# A minibinder on a pentapeptide repeat protein

We began with a 65-residue minibinder, an acidic loop followed by two helices, lying across a pentapeptide repeat-containing protein from Alphaproteobacteria. Every structure and binding outcome here was computed; none was measured.

The target: MKSILLTALLALVLQAAPLRAEPSPEVETRVAGILAMQFKSIINCERCDLREANFDGQFLRLAAFQKTDLRGARFRRADITGIHLNRAKLDGATFSGANMAGAVLTGASLRGADLRNARLDAVRMSGADFTGANLSGANLRMLEYVEGTSFADVTAHGTIFRHAYLGRVNLAGGDFSGADFTRSKGLANAQLAEACGDEHTILPPGLNIPFCKSGN

The starting design: FDFDVDAPDDDVDPDDPPEDQKFIKLFREFHKLIDEFMAKGNYGDKSLNEKLEQLIDIIQERFVK

In silico complex, binder last:
């Protein structure tokens, strides 16, 4: 009996070491229902539990996911153009390579989210929290609705902010090495002084950014 | 649906490159329709959904590839 219990405990511990949690059976069933309808109607799952859901490569344009719990969800290379994520919980979610152009992220939490190479053109993000997110290679051009947005502690290597309004956005602790702020508006040296960049960071005239402290 | 992305628009910065002006106009129209969509709460409104899909297709064909 003790030997069987120890063996079962060891097996449980070894199985419990995956890098990413799996969705619950209830979430898996809900995802299957969503995917059955993805080409038949605009999806409405407002206030759903979709934690750890896998939507990689899926087609969910204009989906209504307001106030939905999507912590740890995956949208890698998904087409989620115009998706409604108002006040959604997206902490640790993965959007790498996703098309999110025109999405509504007002009041959403994206702390530690992976947004590498995502298309975020013209998104609405007032009050959104991207603290610690990875925006490297992402396209965030044409931003207009950014009041209360935080980019604190982001990694934004080579990120595109062309034509973005960035007035009063919190940039503190962010790494904007290689980022492109061409024709961006509303930036102040006081914001940039709390962030860093490098010799490849492109800024509007009259602005400067400290260089990041590299390991050397 | 009568939206002309090439028509002049006084609400964009005339000093922006012409394609960037069109892009801004296109996304402002898109968000206007999204606001209407959200106010109605009717996800089955085929006319509004078709307008939104048409704008998405223009965005992807012309500006996003």

The binder's opening loop reached target R183. Helix 1 ran from target H163 and M142, past A122 and R124, to H84, presenting a row of mostly hydrophobic side chains. Helix 2 came back along target L62, R61 and T81. Each variant was made from the best design so far, the incumbent, and compared with it.

## The two helices

The first variant, F to L at position 37, was predicted to bind the target better. Near the end of helix 1, the phenylalanine had rested against target I42 and H84, whereas leucine only grazed I42. Far away, target R183 exchanged its salt bridge with binder D16 for one with D20. These contacts did not readily explain the gain, but L37 was carried forward.

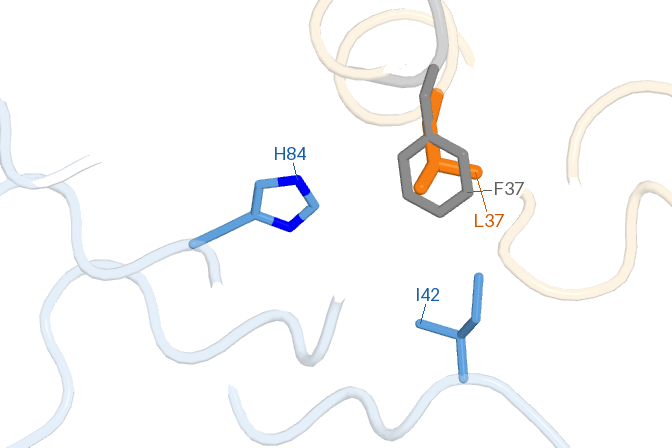
F to L at position 37 beside target I42 and H84, with the old side chain gray, the new one orange and target residues blue. In every panel, a dashed line is a polar contact in that particular model; the text follows the consensus of the predictions, so the two can differ.

Together, I to L at position 34, Q to N at position 60 and V to L at position 64 were predicted to leave binding about unchanged. Binder L34 kept target H84 but lost L62. N60 replaced glancing contacts with a hydrogen bond to target N99, and L64 settled against target R119 and D121. Gains and losses may have cancelled, and the incumbent stayed.

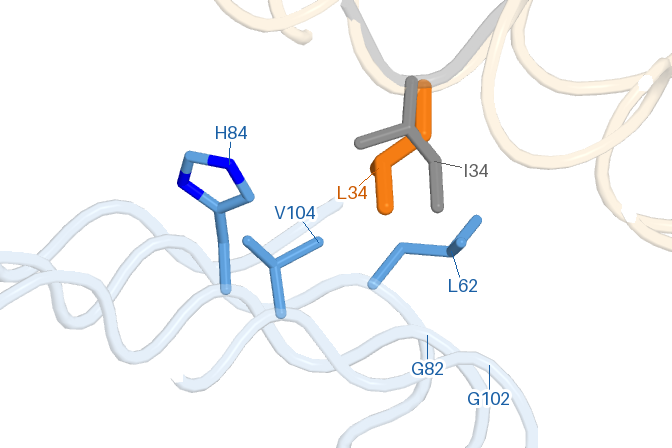
I to L at position 34, with target L62, G82, H84, G102 and V104.

Taken alone, R to K at position 28 gave a variant expected to bind far less tightly. The arginine on helix 1 had formed a salt bridge with target E144, while lysine found no lasting partner. The charge was the same, so arginine's longer reach and broad guanidinium group were probably what mattered.

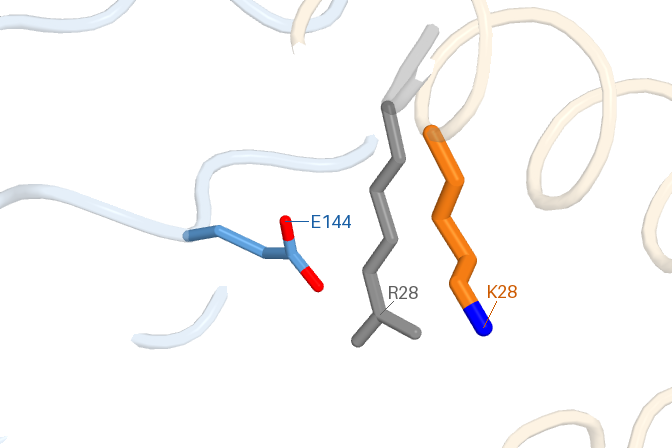
R to K at position 28, with target E144.

Computationally, the binder carrying D to W at position 20, H to D at position 31 and D to W at position 35 bound far less favorably than the incumbent. Binder D20 and D35 had paired with target R183 and R124 respectively, and H31 had hydrogen-bonded to the backbone of target G102. The variant could not be placed reliably. Trading acids for bulky rings plausibly hurt, but no single substitution could be blamed.

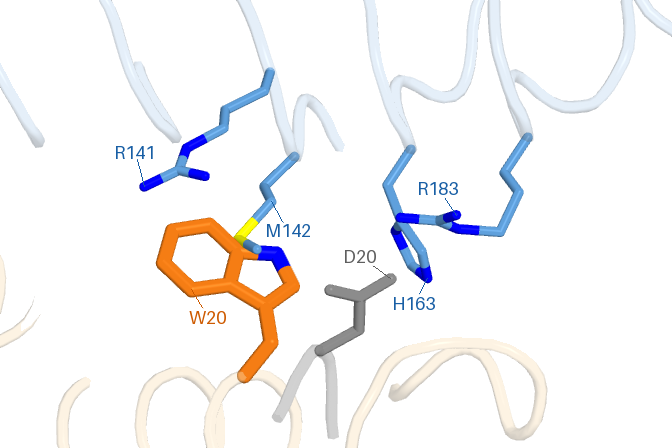
D to W at position 20, with the variant laid onto the earlier design's pose near target R141, M142, H163 and R183.

## The loops and helix 1

Next came Y to M at position 43, and its predicted binding was weaker than the incumbent's. From the loop between the helices, tyrosine had covered target I42, N44 and A64. Methionine kept A64 and reached target H84, but let go of I42 and N44. A broad, rigid ring may suit this patch better than a flexible chain.

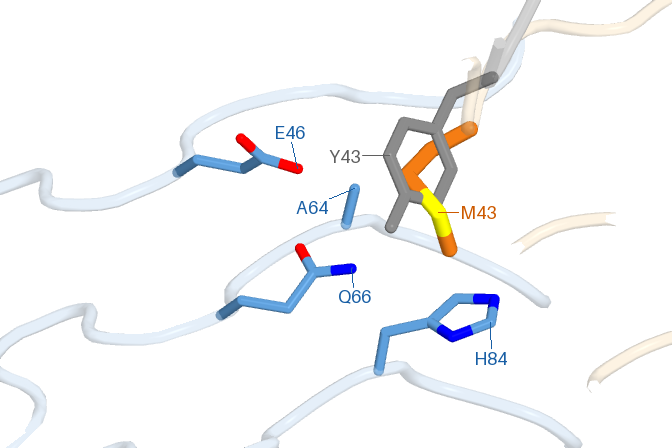
Y to M at position 43, with the old binder laid onto the new pose near target E46, A64, Q66 and H84.

The variant with F to Y at position 23, I to T at position 34 and M to P at position 38 was predicted to bind worse. Binder Y23 still lay against target M142, but T34 loosened the contact with target L62 and H84, and P38 only brushed target Q66 and H84. Proline also tends to disturb helices, although its share of the loss could not be isolated.

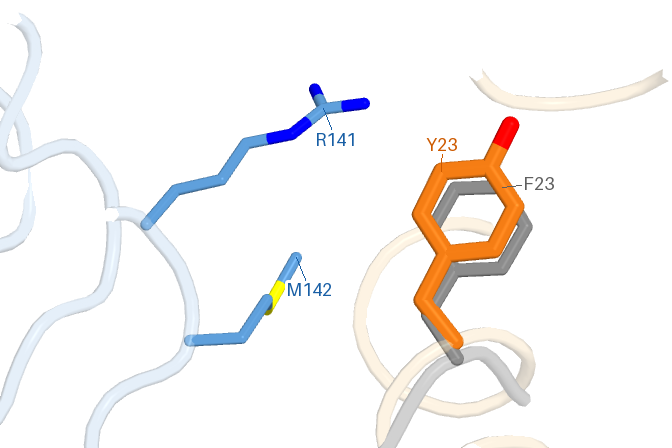
F to Y at position 23, with target R141 and M142.

Against the incumbent, D to E at position 13 was predicted to make a poorer binder. Either acid in this opening-loop position formed a salt bridge with target K185. The neighbors, however, changed partners: binder D16 left target K185 for R183, and binder D20 lost its bridge to R183. The extra methylene may have unsettled the loop's network of charges.

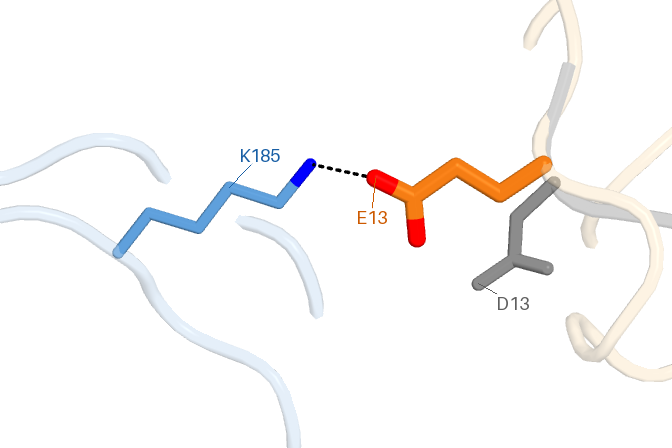
D to E at position 13, with the old binder laid onto the new pose near target K185.

On its own, P to D at position 17 gave a variant expected to bind about as tightly as the incumbent. Proline had leaned on target R183, and aspartate only skimmed it. An acid near an arginine did not guarantee a salt bridge, and the substitution was not kept.

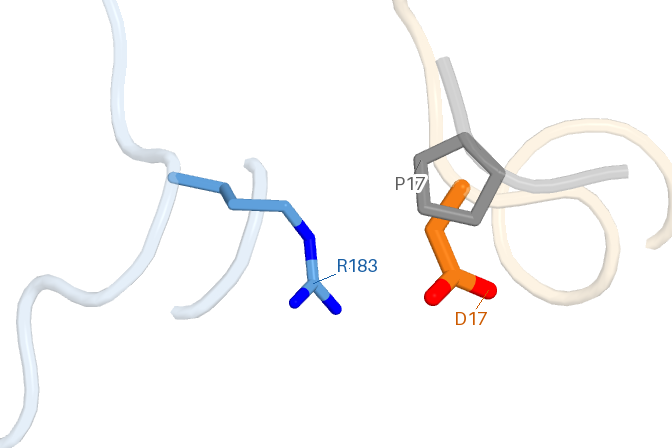
P to D at position 17, with target R183.

## The middle of the interface and its flanks

Computationally, the binder carrying H to M at position 31 compared very unfavorably with the incumbent. Midway along helix 1, histidine had nestled against target G102 and R124 and hydrogen-bonded to the G102 backbone. With methionine, no dependable bound arrangement emerged. Methionine has neither a ring nor a side-chain hydrogen-bond donor, which suggested that hydrophobic bulk was not enough here.

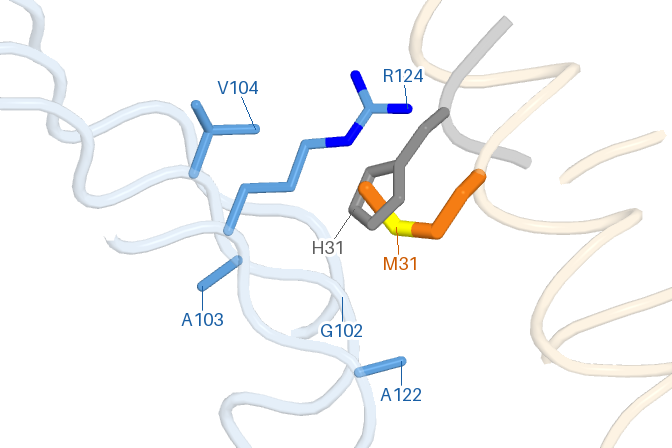
H to M at position 31, with target G102, A103, V104, A122 and R124.

We then had D to S at position 20, L to M at position 37 and Y to F at position 43, and modelled binding was far weaker. Binder D20 had bridged to target R183, L37 had grazed target I42, and Y43 had covered target I42, N44 and A64. The variant's placement was too uncertain to yield new contacts. Losing the charge or the tyrosine hydroxyl might have contributed, but the effects could not be separated.

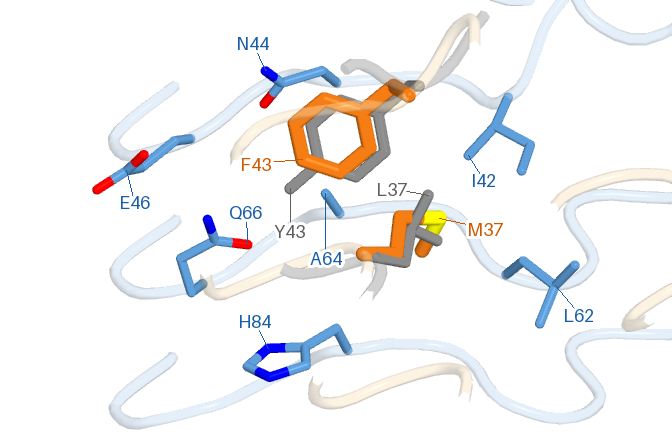
Y to F at position 43 and L to M at position 37, with target residues including I42, N44, A64 and H84.

The variant with I to T at position 56 was expected to bind the target worse. On helix 2, isoleucine had sat against target R61, L62 and T81. Threonine kept those neighbors and added a hydrogen bond to R61. The new bond apparently did not repay the loss of hydrophobic surface.

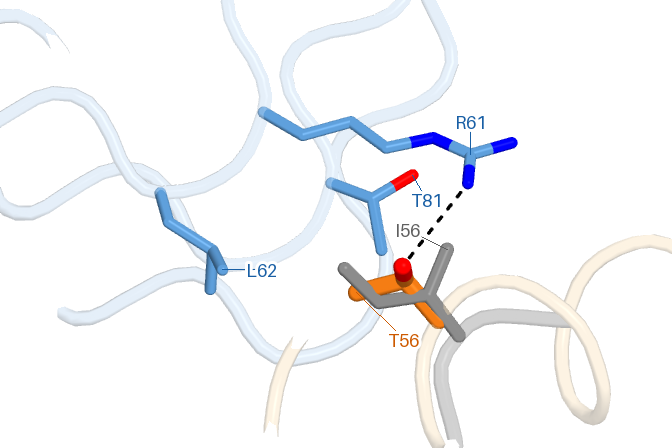
I to T at position 56, with target R61, L62 and T81.

H to Y at position 31 was predicted to leave a far poorer binder. Tyrosine gave up histidine's bond to target G102 and instead hydrogen-bonded to the backbone of target A122, V123 and R124. Meanwhile, binder D16 lost its hold on target H163 and K185. The local contacts looked reasonable and did not explain so large a drop, though the longer ring may have shifted the helix.

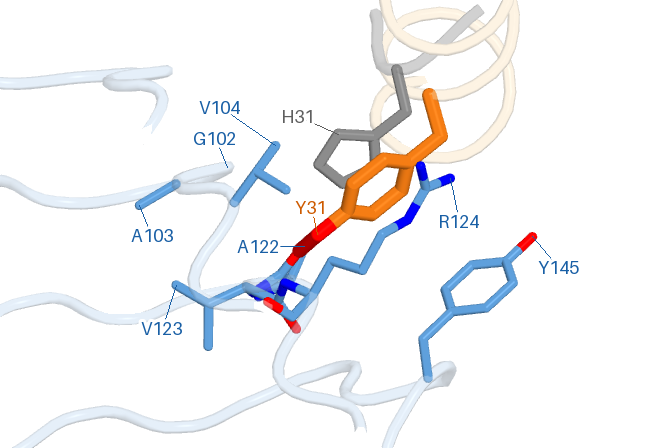
H to Y at position 31, with target residues including G102, A122, V123 and R124.

Taken alone, H to D at position 31 gave a variant expected to bind less tightly. Aspartate made a salt bridge with target R124, but lost the G102 bond and came close to the like charge of target E144. That mixture of attraction and repulsion may explain why it cost less than methionine or tyrosine yet still fell short of histidine.

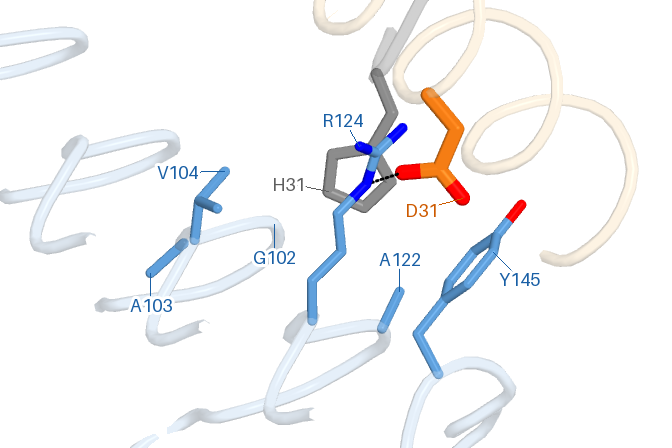
H to D at position 31, with target residues including G102, A122, R124 and Y145.

Computationally, the binder carrying I to Q at position 34 bound more favorably than the incumbent. One helical turn beyond binder H31, isoleucine had touched target L62 and H84. Glutamine instead hydrogen-bonded to target R124 and the G102 backbone, while H31 gained a bond to the backbone of target A122. An amide can both donate and accept hydrogen bonds, which probably suited this polar spot. Q34 joined L37 in the incumbent.

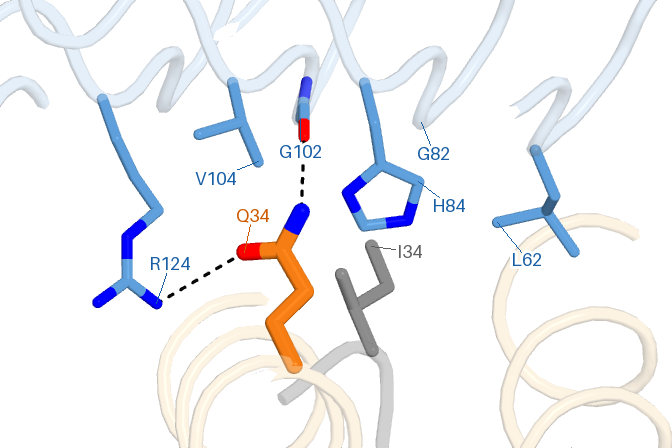
I to Q at position 34, with target residues including L62, H84, G102 and R124.

## Helix 2 and its neighbors on helix 1

For F to Q at position 30, L to Y at position 52 and I to D at position 56, predicted binding was far weaker than the incumbent's. Binder F30 had lain over target G82 and G102, whereas Q30 hardly reached G102. Y52 kept target L62 and bonded to the G82 backbone. D56 formed a salt bridge with target R61 and a hydrogen bond with T81, but left L62. Burying polar groups means stripping away their water, and together the new bonds probably failed to cover that cost.

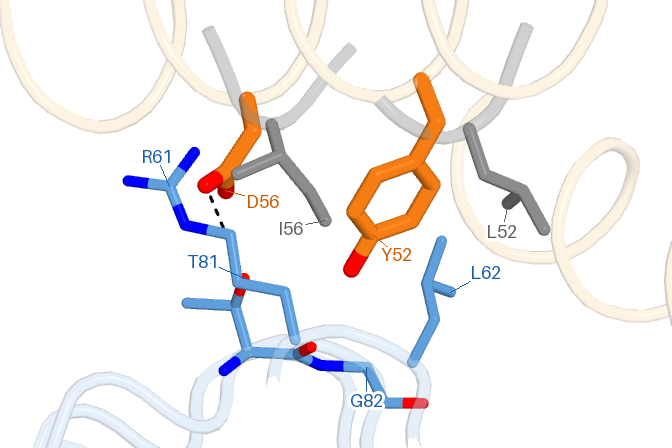
I to D at position 56 and L to Y at position 52, with target R61, L62, T81 and G82.

The variant with F to R at position 23, I to Y at position 59 and Q to N at position 60 was predicted to bind better. Binder I59 had lacked a stable partner, but tyrosine lay against target A101 and D121 and hydrogen-bonded to R119 and D121. Position 60 moved its hydrogen bond from target T81 to N99. R23 stayed against target M142 and R141, despite the latter's like charge. Y59 offered a tempting explanation, but no variant isolated it. All three substitutions were carried forward.

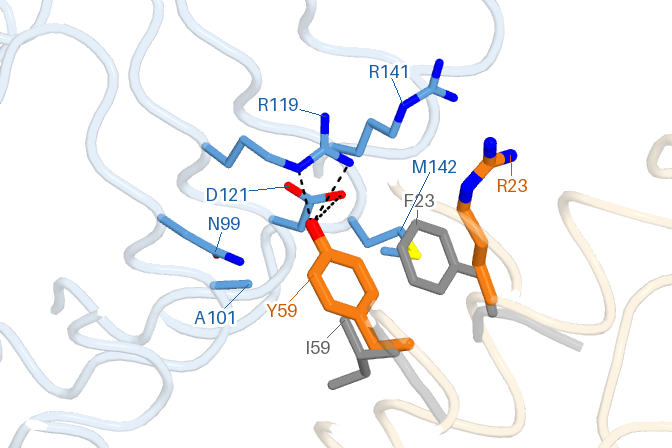
F to R at position 23 and I to Y at position 59, with target N99, A101, R119, D121, R141 and M142.

Against this new incumbent, Q to L at position 34 was predicted to weaken the binder. Leucine still touched target V104 and R124, but could not make glutamine's hydrogen bonds to R124 and the G102 backbone. This supported the inference that the amide mattered more than simply filling the space, and Q34 stayed.

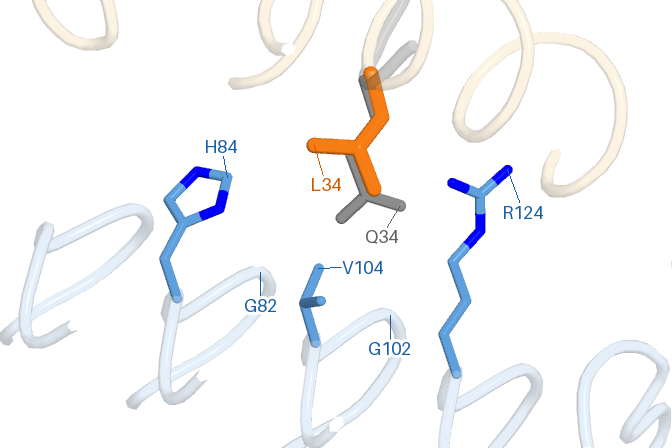
Q to L at position 34, with target residues including G102, V104 and R124.

By itself, E to I at position 53 gave a variant expected to bind about as tightly as the incumbent. Both side chains rested on target L62 from helix 2, so the charge seemed to matter little. The substitution was not kept.

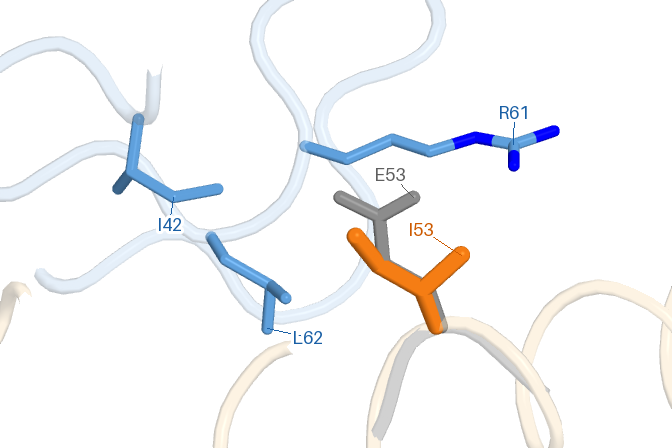
E to I at position 53, with target I42, R61 and L62.

## The whole interface

The best design overall carried R23, Q34, L37, Y59 and N60. It was predicted to bind far better than the start, and its interface was modelled with confidence.

Its sequence: FDFDVDAPDDDVDPDDPPEDQKRIKLFREFHKLQDELMAKGNYGDKSLNEKLEQLIDIYNERFVK

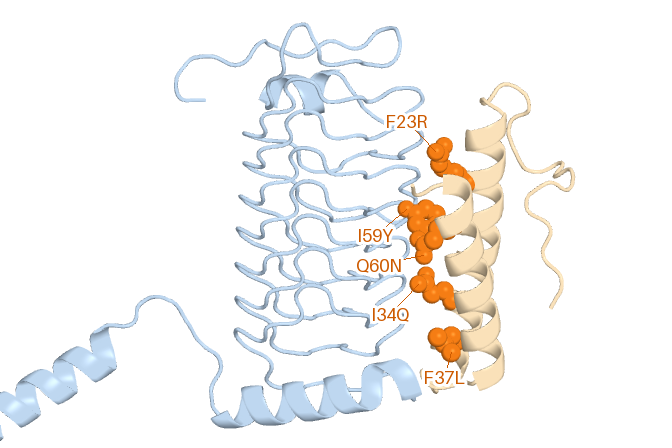
The final complex, with the target pale blue, the binder pale orange and side chains that differ from the start as orange spheres.

So what did this target want? At the center, the predictions favored well-fitted polar side chains: binder H31 and Q34, bonding to the target backbone at A122 and G102 and engaging target R124. Binder D35 also paired with that arginine, though it was never changed alone.

Around this center, they favored hydrophobic and aromatic surfaces: isoleucine at position 56 against target R61, L62 and T81, and tyrosine at position 43 over target A64. Binder F27, F30 and L52 supplied further packing, without individual tests. Leucine was preferred to phenylalanine at position 37, and R23, Y59 and N60 were favored as a set.

Toward the edge, the predictions favored keeping aspartate at position 13 and, less certainly, at position 20. They also strongly preferred arginine to lysine at position 28, although its bridge to target E144 was absent from the final model. Positions 17 and 53 tolerated the substitutions tried.

The predictions argued against replacing binder H31, making position 56 polar, or assuming that side chains of equal charge are interchangeable. An added hydrogen bond or salt bridge was not enough by itself to improve predicted binding; its worth seemed to depend on what it displaced.